Side-chain substitutions in a minibinder against a SUKH-3 domain containing protein

The target was a SUKH-3 domain containing protein: MTSYLPAGWTIEQIRTLSQDRSATPLSLDRLVVVEQPGQNEYMTLRPEAVLGFHDLCLVLDDGEWYMGQLGTDGSVVCWASYGPDLAEAIRNL

The starting design was a 76-residue minibinder: SEAERRARIERILGYAYRLYDRLAADGVDVRELRELLEEVRSADPDEAEALLKRFHRLALRRRREFERRRRRAAAQ

This is the structural model for those sequences.
């Protein structure tokens, strides 16, 4: 069992701050991409963490938190980023 | 399924309304955000998903603009 939580955070802190009791770390073994400016380009991420908030996701890659959506096939497509601070990213869900 | 997709849109819309309320309470200019949320309600699923992406991108831009203005004012 591997923890996917970012350093210094517990799942209870994340659930409290997001007001979402279902918030949970998700497996890194999934395709994660971010939509680039210009509609037909995607960049693949190699995330350090993926957090699920029902169908919304926050993804940590290279010190940056991205917002995305969990697809029915288990992949995550991101379209926005919020900088290095998870608390700020959560406030922008 | 169609029903599952609509349920996802409704959950994301729920998050978007909460964000809208927080931004408005902080004094951020939310007029365009309100218009986007209203458009989501009448949109088909493909359009609704695109509008919600635009909503989150615009919300981030407006918050960053607001924070920059506040930091400049505090530095005077």
């Amino acid at each position: 069992m591997t923890s996917y939580l970012p350093a210094g955070w517990t799942i209870e802190q994340i659930r409290t701050l997001s007001q979402d009791r279902s918030a949970t770390p998700l497996s890194l073994d999934r395709l994660v991409v971010v939509e680039q400016p210009g509609q037909n380009e995607y960049m693949t991420l190699r995330p350090e963490a993926v957090l699920g908030f029902h169908d919304l996701c926050l993804v940590l890659d290279d010190g940056e938190w991205y917002m995305g959506q969990l697809g029915t096939d288990g992949s995550v497509v991101c379209w926005a980023s919020y900088g290095p601070d998870l608390a700020e990213a959560i406030r922008n869900l | 399924s169609e029903a599952e997709r609509r349920a996802r849109i409704e959950r994301i819309l729920g998050y978007a309304y909460r964000l809208y309320d927080r931004l408005a309470a902080d004094g951020v200019d939310v007029r365009e955000l309100r218009e986007l949320l209203e458009e989501v309600r009448s949109a088909d699923p493909d359009e609704a998903e695109a509008l919600l992406k635009r909503f989150h991108r615009l919300a981030l831009r407006r918050r960053r603009e607001f924070e920059r203005r506040r930091r400049r004012a505090a530095a005077q």

All structures were computed, and every verdict on binding was a prediction from a modelled interface, never a measurement.

The binder lay against the target with two helices. Helix 1 ran from the target's Asp55 loop, across Phe53 and Leu56, to Asp20 and the chain's end at Leu93. Helix 3 covered the target's strand residues Glu35, Met67, Trp79 and Tyr82. Each candidate was made from, and compared with, the best design so far, called the template.

1. The first candidate changed arginine 18 to tyrosine in helix 1, where the arginine hydrogen-bonded to the target's Gln19 and Ser18 backbone. Grafting this onto the template greatly loosened its predicted grip. No reliable pose emerged; perhaps a rigid ring could not replace arginine's flexible reach.

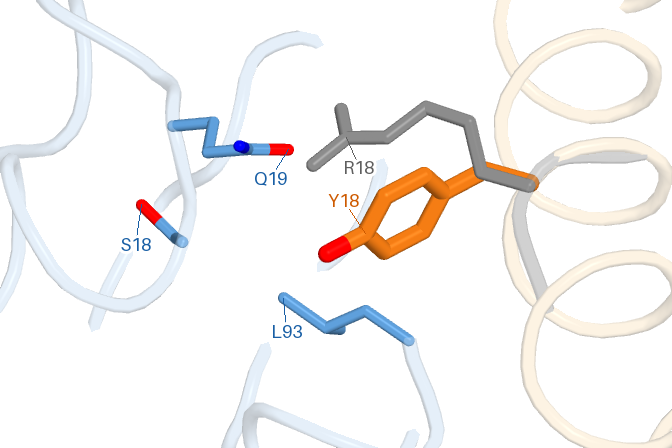
Arginine 18 to tyrosine near target Ser18, Gln19 and Leu93, with the old side chain gray, the new one orange and target residues blue. Here and below, any dashes link polar atoms that lie close in one sampled model; the text goes by what most predictions agree on, which may be fewer bonds.

2. Arginine 11 to tyrosine was paired with arginine 22 to phenylalanine. On the target, the former packed against His54 and formed a salt bridge with Asp55, while the latter hydrogen-bonded to the Arg91 and Leu93 backbone. For this variant, predicted binding strength shrank sharply. The model could not place it with confidence, and either lost arginine might have been responsible.

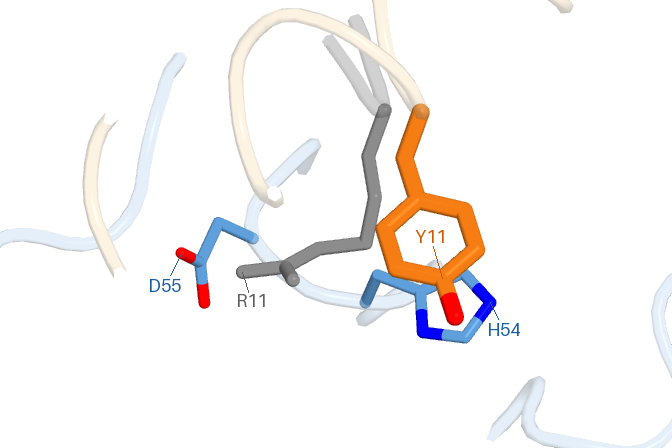
Arginine 11 to tyrosine beside target His54 and Asp55.

3. Next came leucine 19 to asparagine with arginine 63 to alanine. The leucine rested on the target's Asn92 and Leu93, and the arginine hydrogen-bonded to Asn92. The computed consequence was that binding worsened. The new asparagine bonded to the Asn92 backbone but lost the Leu93 packing, and the alanine only grazed Asn92, so both may have contributed.

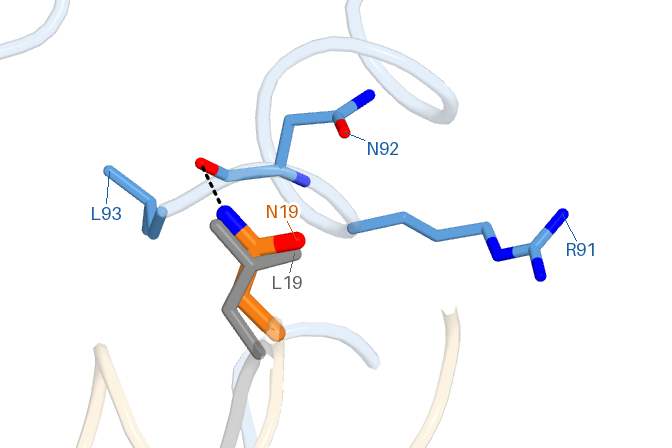
Leucine 19 to asparagine beside target Arg91, Asn92 and Leu93.

4. Helix 3 received arginine 57 to glutamate and leucine 60 to valine. The arginine formed a salt bridge with the target's Glu35, packed on Trp79 and bonded to its backbone; the leucine touched Tyr82. Against the target, this candidate was predicted to perform worse than the template. The valine met Ala80 and Tyr82, while the glutamate sat near Glu35, suggesting charge repulsion. The binder's Arg11 also lost its salt bridge.

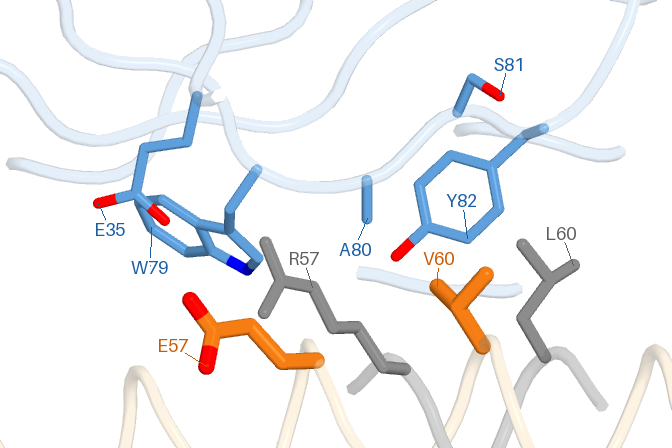
Arginine 57 to glutamate and leucine 60 to valine near target Glu35, Trp79 and Tyr82.

5. Arginine 22 to alanine and arginine 57 to tyrosine altered the residues holding the target's terminal backbone and its Glu35 and Trp79, respectively. The variant was expected to bind less strongly than the template. The alanine made no lasting contact and the tyrosine merely brushed the target's Pro37 and Trp79, so apparently neither replaced what was removed.

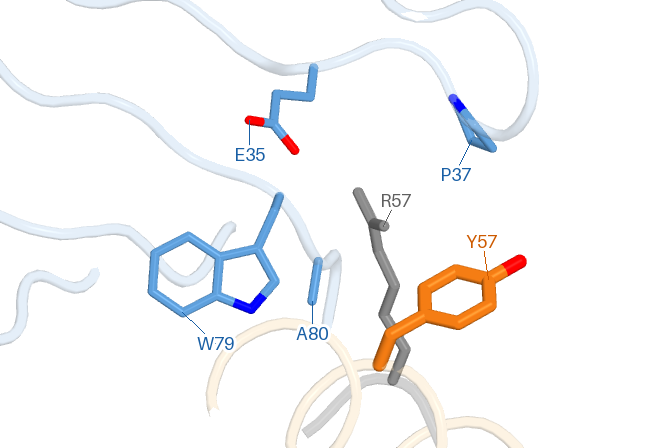
Arginine 57 to tyrosine near target Glu35, Pro37 and Trp79.

6. Leucine 60 to tyrosine replaced a side chain resting on the target's Tyr82. When the binder carried it, predicted affinity rose. The ring packed against both Ala80 and Tyr82, plausibly covering more of that strand. This candidate became the template.

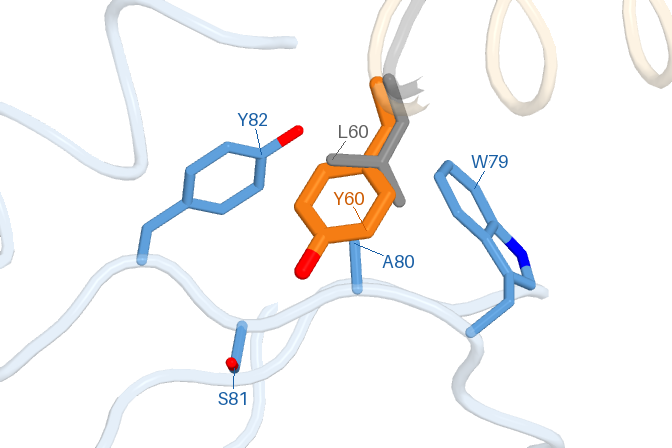
Leucine 60 to tyrosine beside target Ala80 and Tyr82.

7. Tyrosine 15 to threonine changed a helix 1 residue that hydrogen-bonded to the target's Asp20 and packed against Asp20, Phe53 and Leu93. Grafting it onto the template greatly weakened the modelled grip. No dependable pose remained. Threonine was probably too short to fill the hydrophobic patch or reach the aspartate.

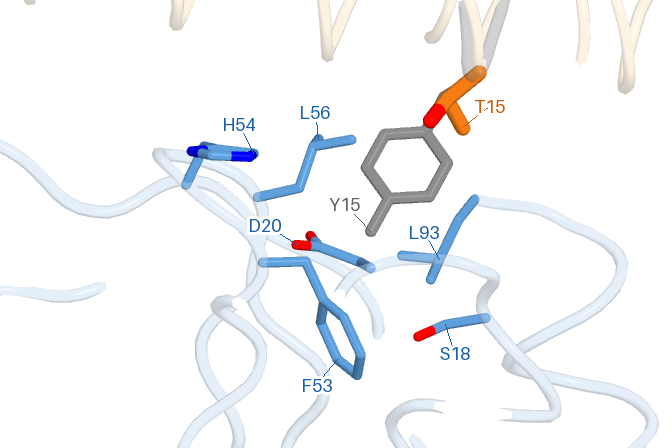
Tyrosine 15 to threonine among target Asp20, Phe53, Leu56 and Leu93.

8. Arginine 8 to glutamine accompanied leucine 19 to asparagine. In this template, the arginine touched the target's His54 and the leucine its Asn92. For this pair, computed binding strength shrank. The glutamine bonded to the target's Gln69 and Leu70 backbone, and the asparagine to the Asn92 and Leu93 backbone. These new bonds perhaps failed to repay the cost of shedding water from polar groups.

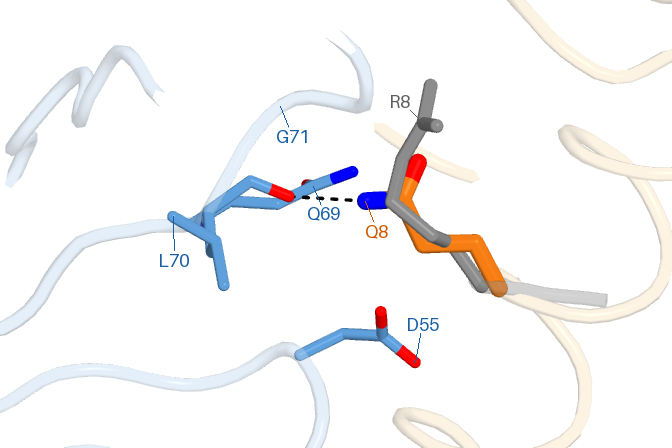
Arginine 8 to glutamine near target Asp55, Gln69 and Leu70.

9. Arginine 11 to glycine came with histidine 56 to phenylalanine, at positions touching the target's His54 and Leu56, respectively. The predicted consequence was much worse binding. The phenylalanine added contact with the target's Trp79, but the glycine hardly reached His54, the pose moved, and the binder's Ile12 and Leu19 lost packing. Glycine may also have destabilized helix 1.

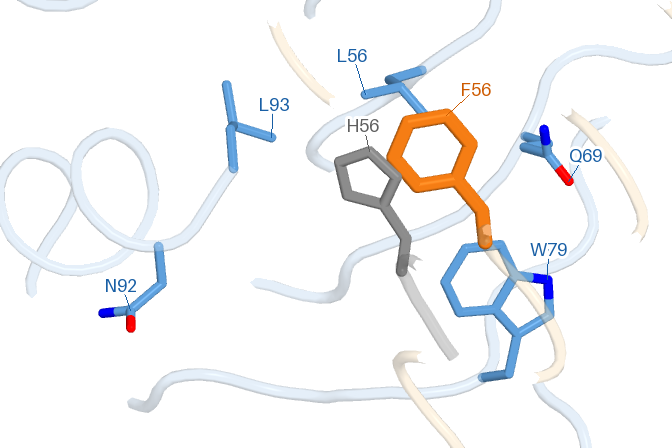
Histidine 56 to phenylalanine near target Leu56 and Trp79.

10. Isoleucine 9 to valine was combined with arginine 57 to leucine. The isoleucine had no regular target contact, whereas the arginine paired with the target's Glu35 and lay on Trp79. This candidate was predicted to perform better than the template and replaced it. The leucine kept the Trp79 packing without the salt bridge, the valine stayed out of contact, and the binder's Arg8 gained bonds to the target's Asp55 and Leu70 backbone. A compact hydrophobic group may have suited the tryptophan, though neither substitution was tested alone.

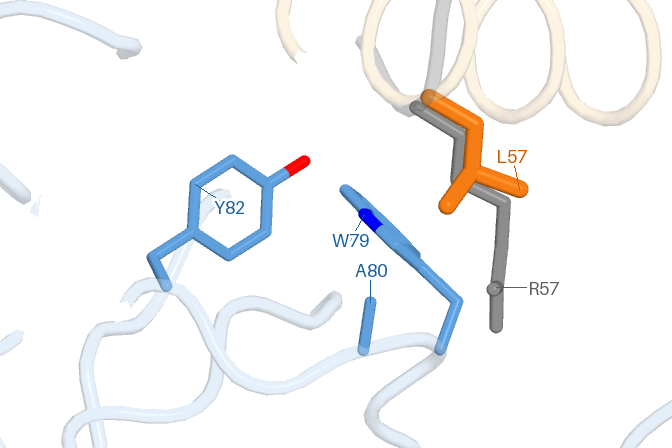
Arginine 57 to leucine near target Trp79, Ala80 and Tyr82.

11. Glutamate 49 to leucine joined arginine 63 to isoleucine. The glutamate skimmed the target's Gln69; the arginine bonded to Asn92 while lying near the like-charged Arg91. The variant was expected to bind far less strongly. The leucine's backbone bonded to Gln69, but the isoleucine scarcely met Asn92, and the shifted binder lost packing at positions 19 and 60. The Asn92 bond may have helped hold the pose.

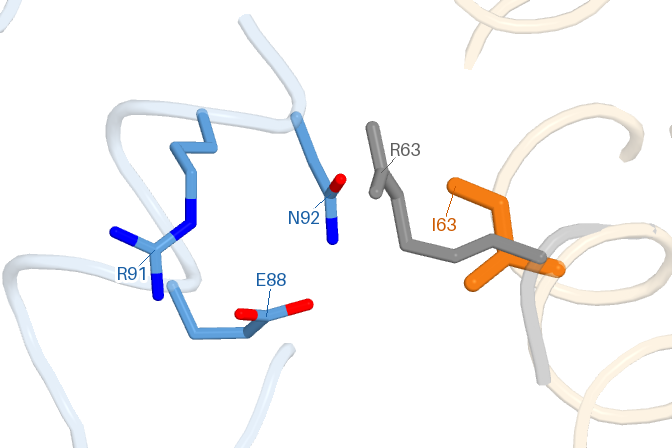
Arginine 63 to isoleucine near target Glu88, Arg91 and Asn92.

12. Tyrosine 60 to leucine was made alongside arginine 70 to glutamate. The tyrosine packed on the target's Tyr82 and Asn92 and bonded to the Tyr82 backbone; the arginine had no steady partner. With both substitutions, predicted affinity rose, making this the template. The restored leucine touched only Tyr82 and the glutamate made no stable contact, so the contacts did not explain the gain.

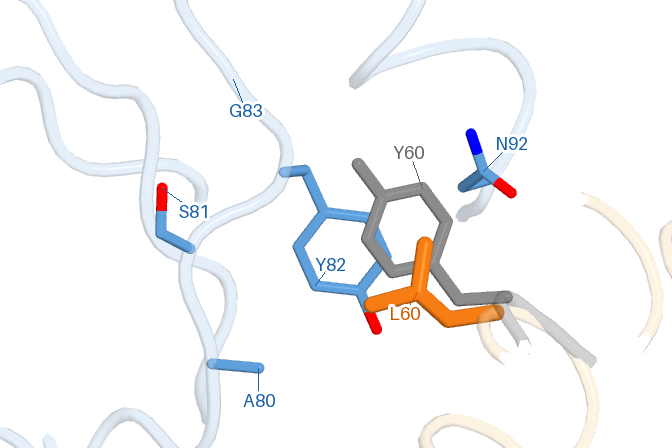
Tyrosine 60 to leucine near target Ala80, Tyr82 and Asn92.

13. Leucine 19 to asparagine was now made alone, at a position packing on the target's Asn92 and Leu93. Grafting it onto the template loosened the predicted grip. The asparagine bonded to the backbone of both residues but no longer packed on them. This suggested that nonpolar contact mattered more here, consistent with candidates 3 and 8.

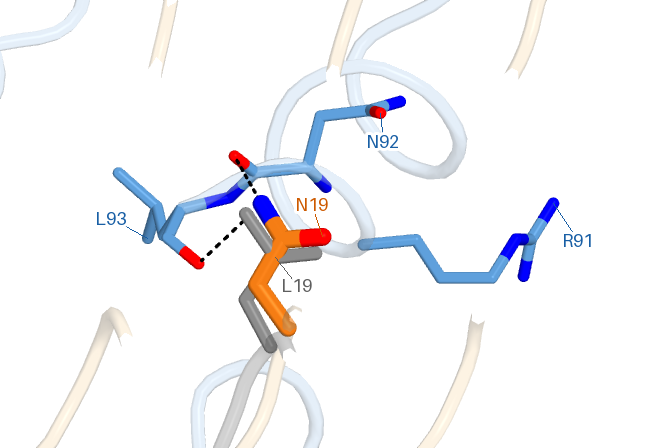
Leucine 19 to asparagine beside target Arg91, Asn92 and Leu93.

14. Arginine 64 to tyrosine altered a helix 3 residue that lightly touched the target's Ser81, Tyr82 and Gly83. For this variant, computed binding strength shrank greatly. It had no trustworthy pose, which such faint original contacts did not explain.

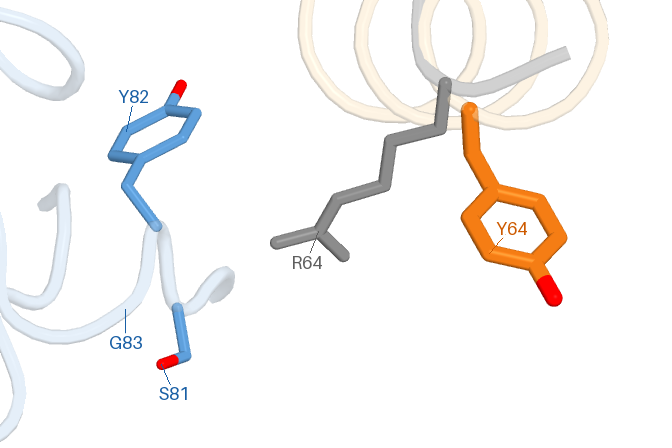
Arginine 64 to tyrosine near target Ser81, Tyr82 and Gly83.

15. Arginine 8 to glutamine was paired with leucine 60 to tyrosine. The arginine now formed a salt bridge with the target's Asp55 and bonded to Gln69 and the Leu70 backbone; the leucine lay on Tyr82. The modelled consequence was far worse binding. No convincing pose was found. Since tyrosine had helped in candidate 6, losing the arginine seemed the likelier cause, although the template had changed.

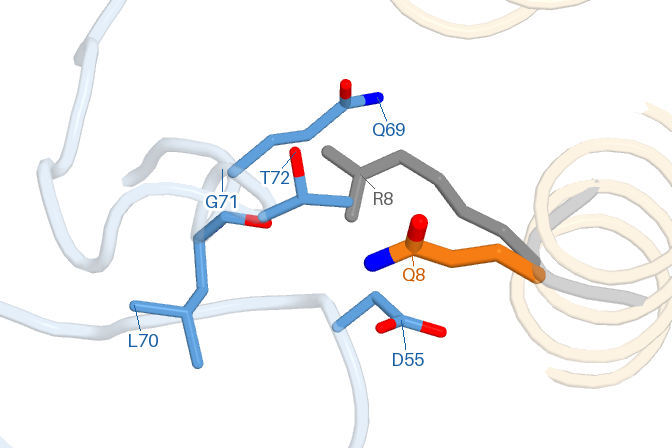
Arginine 8 to glutamine near target Asp55, Gln69 and Leu70.

16. Leucine 19 to tryptophan came with arginine 64 to histidine. The leucine packed on the target's Asn92 and Leu93, and the arginine grazed Ser81 through Gly83. This candidate was predicted to perform far worse than the template. Its placement was uncertain. Tryptophan may have been too bulky, but a ring at position 64 had already fared badly alone.

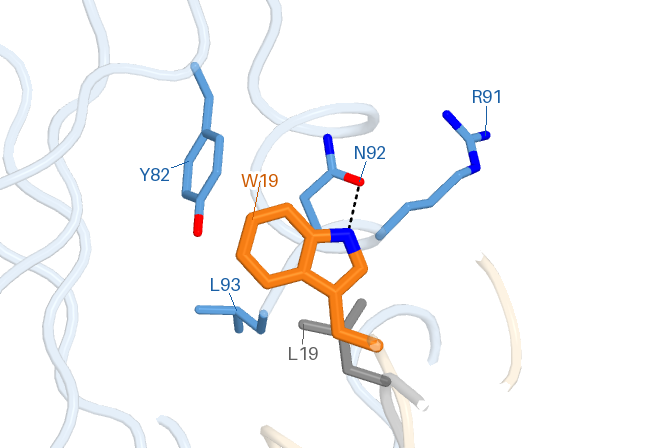
Leucine 19 to tryptophan near target Tyr82, Arg91, Asn92 and Leu93.

Candidate 12 was the best design overall: SEAERRARVERILGYAYRLYDRLAADGVDVRELRELLEEVRSADPDEAEALLKRFHLLALRRRREFERRERRAAAQ

It retained isoleucine 9 to valine, arginine 57 to leucine and arginine 70 to glutamate. Its interface was modelled with confidence, and it was predicted to bind far better than the start.

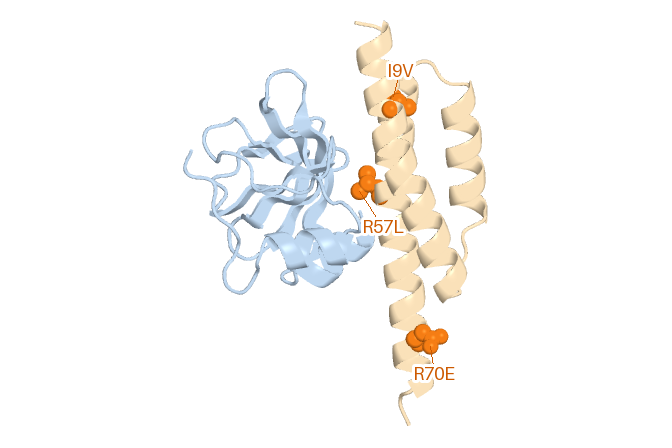
The final complex, with the target pale blue, the binder pale orange and side chains differing from the start as orange spheres.

On helix 1, the predictions favored a nonpolar center with positively charged ends. Binder Tyr15 covered the target's Phe53, Leu56 and Leu93 while bonding to Asp20, Ile12 met Leu56, and Leu19 covered Asn92 and Leu93. Binder Arg8 and Arg11 paired with the target's Asp55, and Arg22 held its terminal backbone.

On helix 3, they favored leucine 57 and histidine 56 against the target's Trp79, lysine 53 against Glu35, and leucine or, in an earlier template, tyrosine 60 against Tyr82. They disfavored threonine at binder position 15, asparagine at 19, and tyrosine in place of arginine 18 or 64, although neither arginine made a firm contact in the final model. On the weaker evidence of paired substitutions, they also argued against an acid facing the target's Glu35 and against removing binder arginine 8, 11, 22 or 63.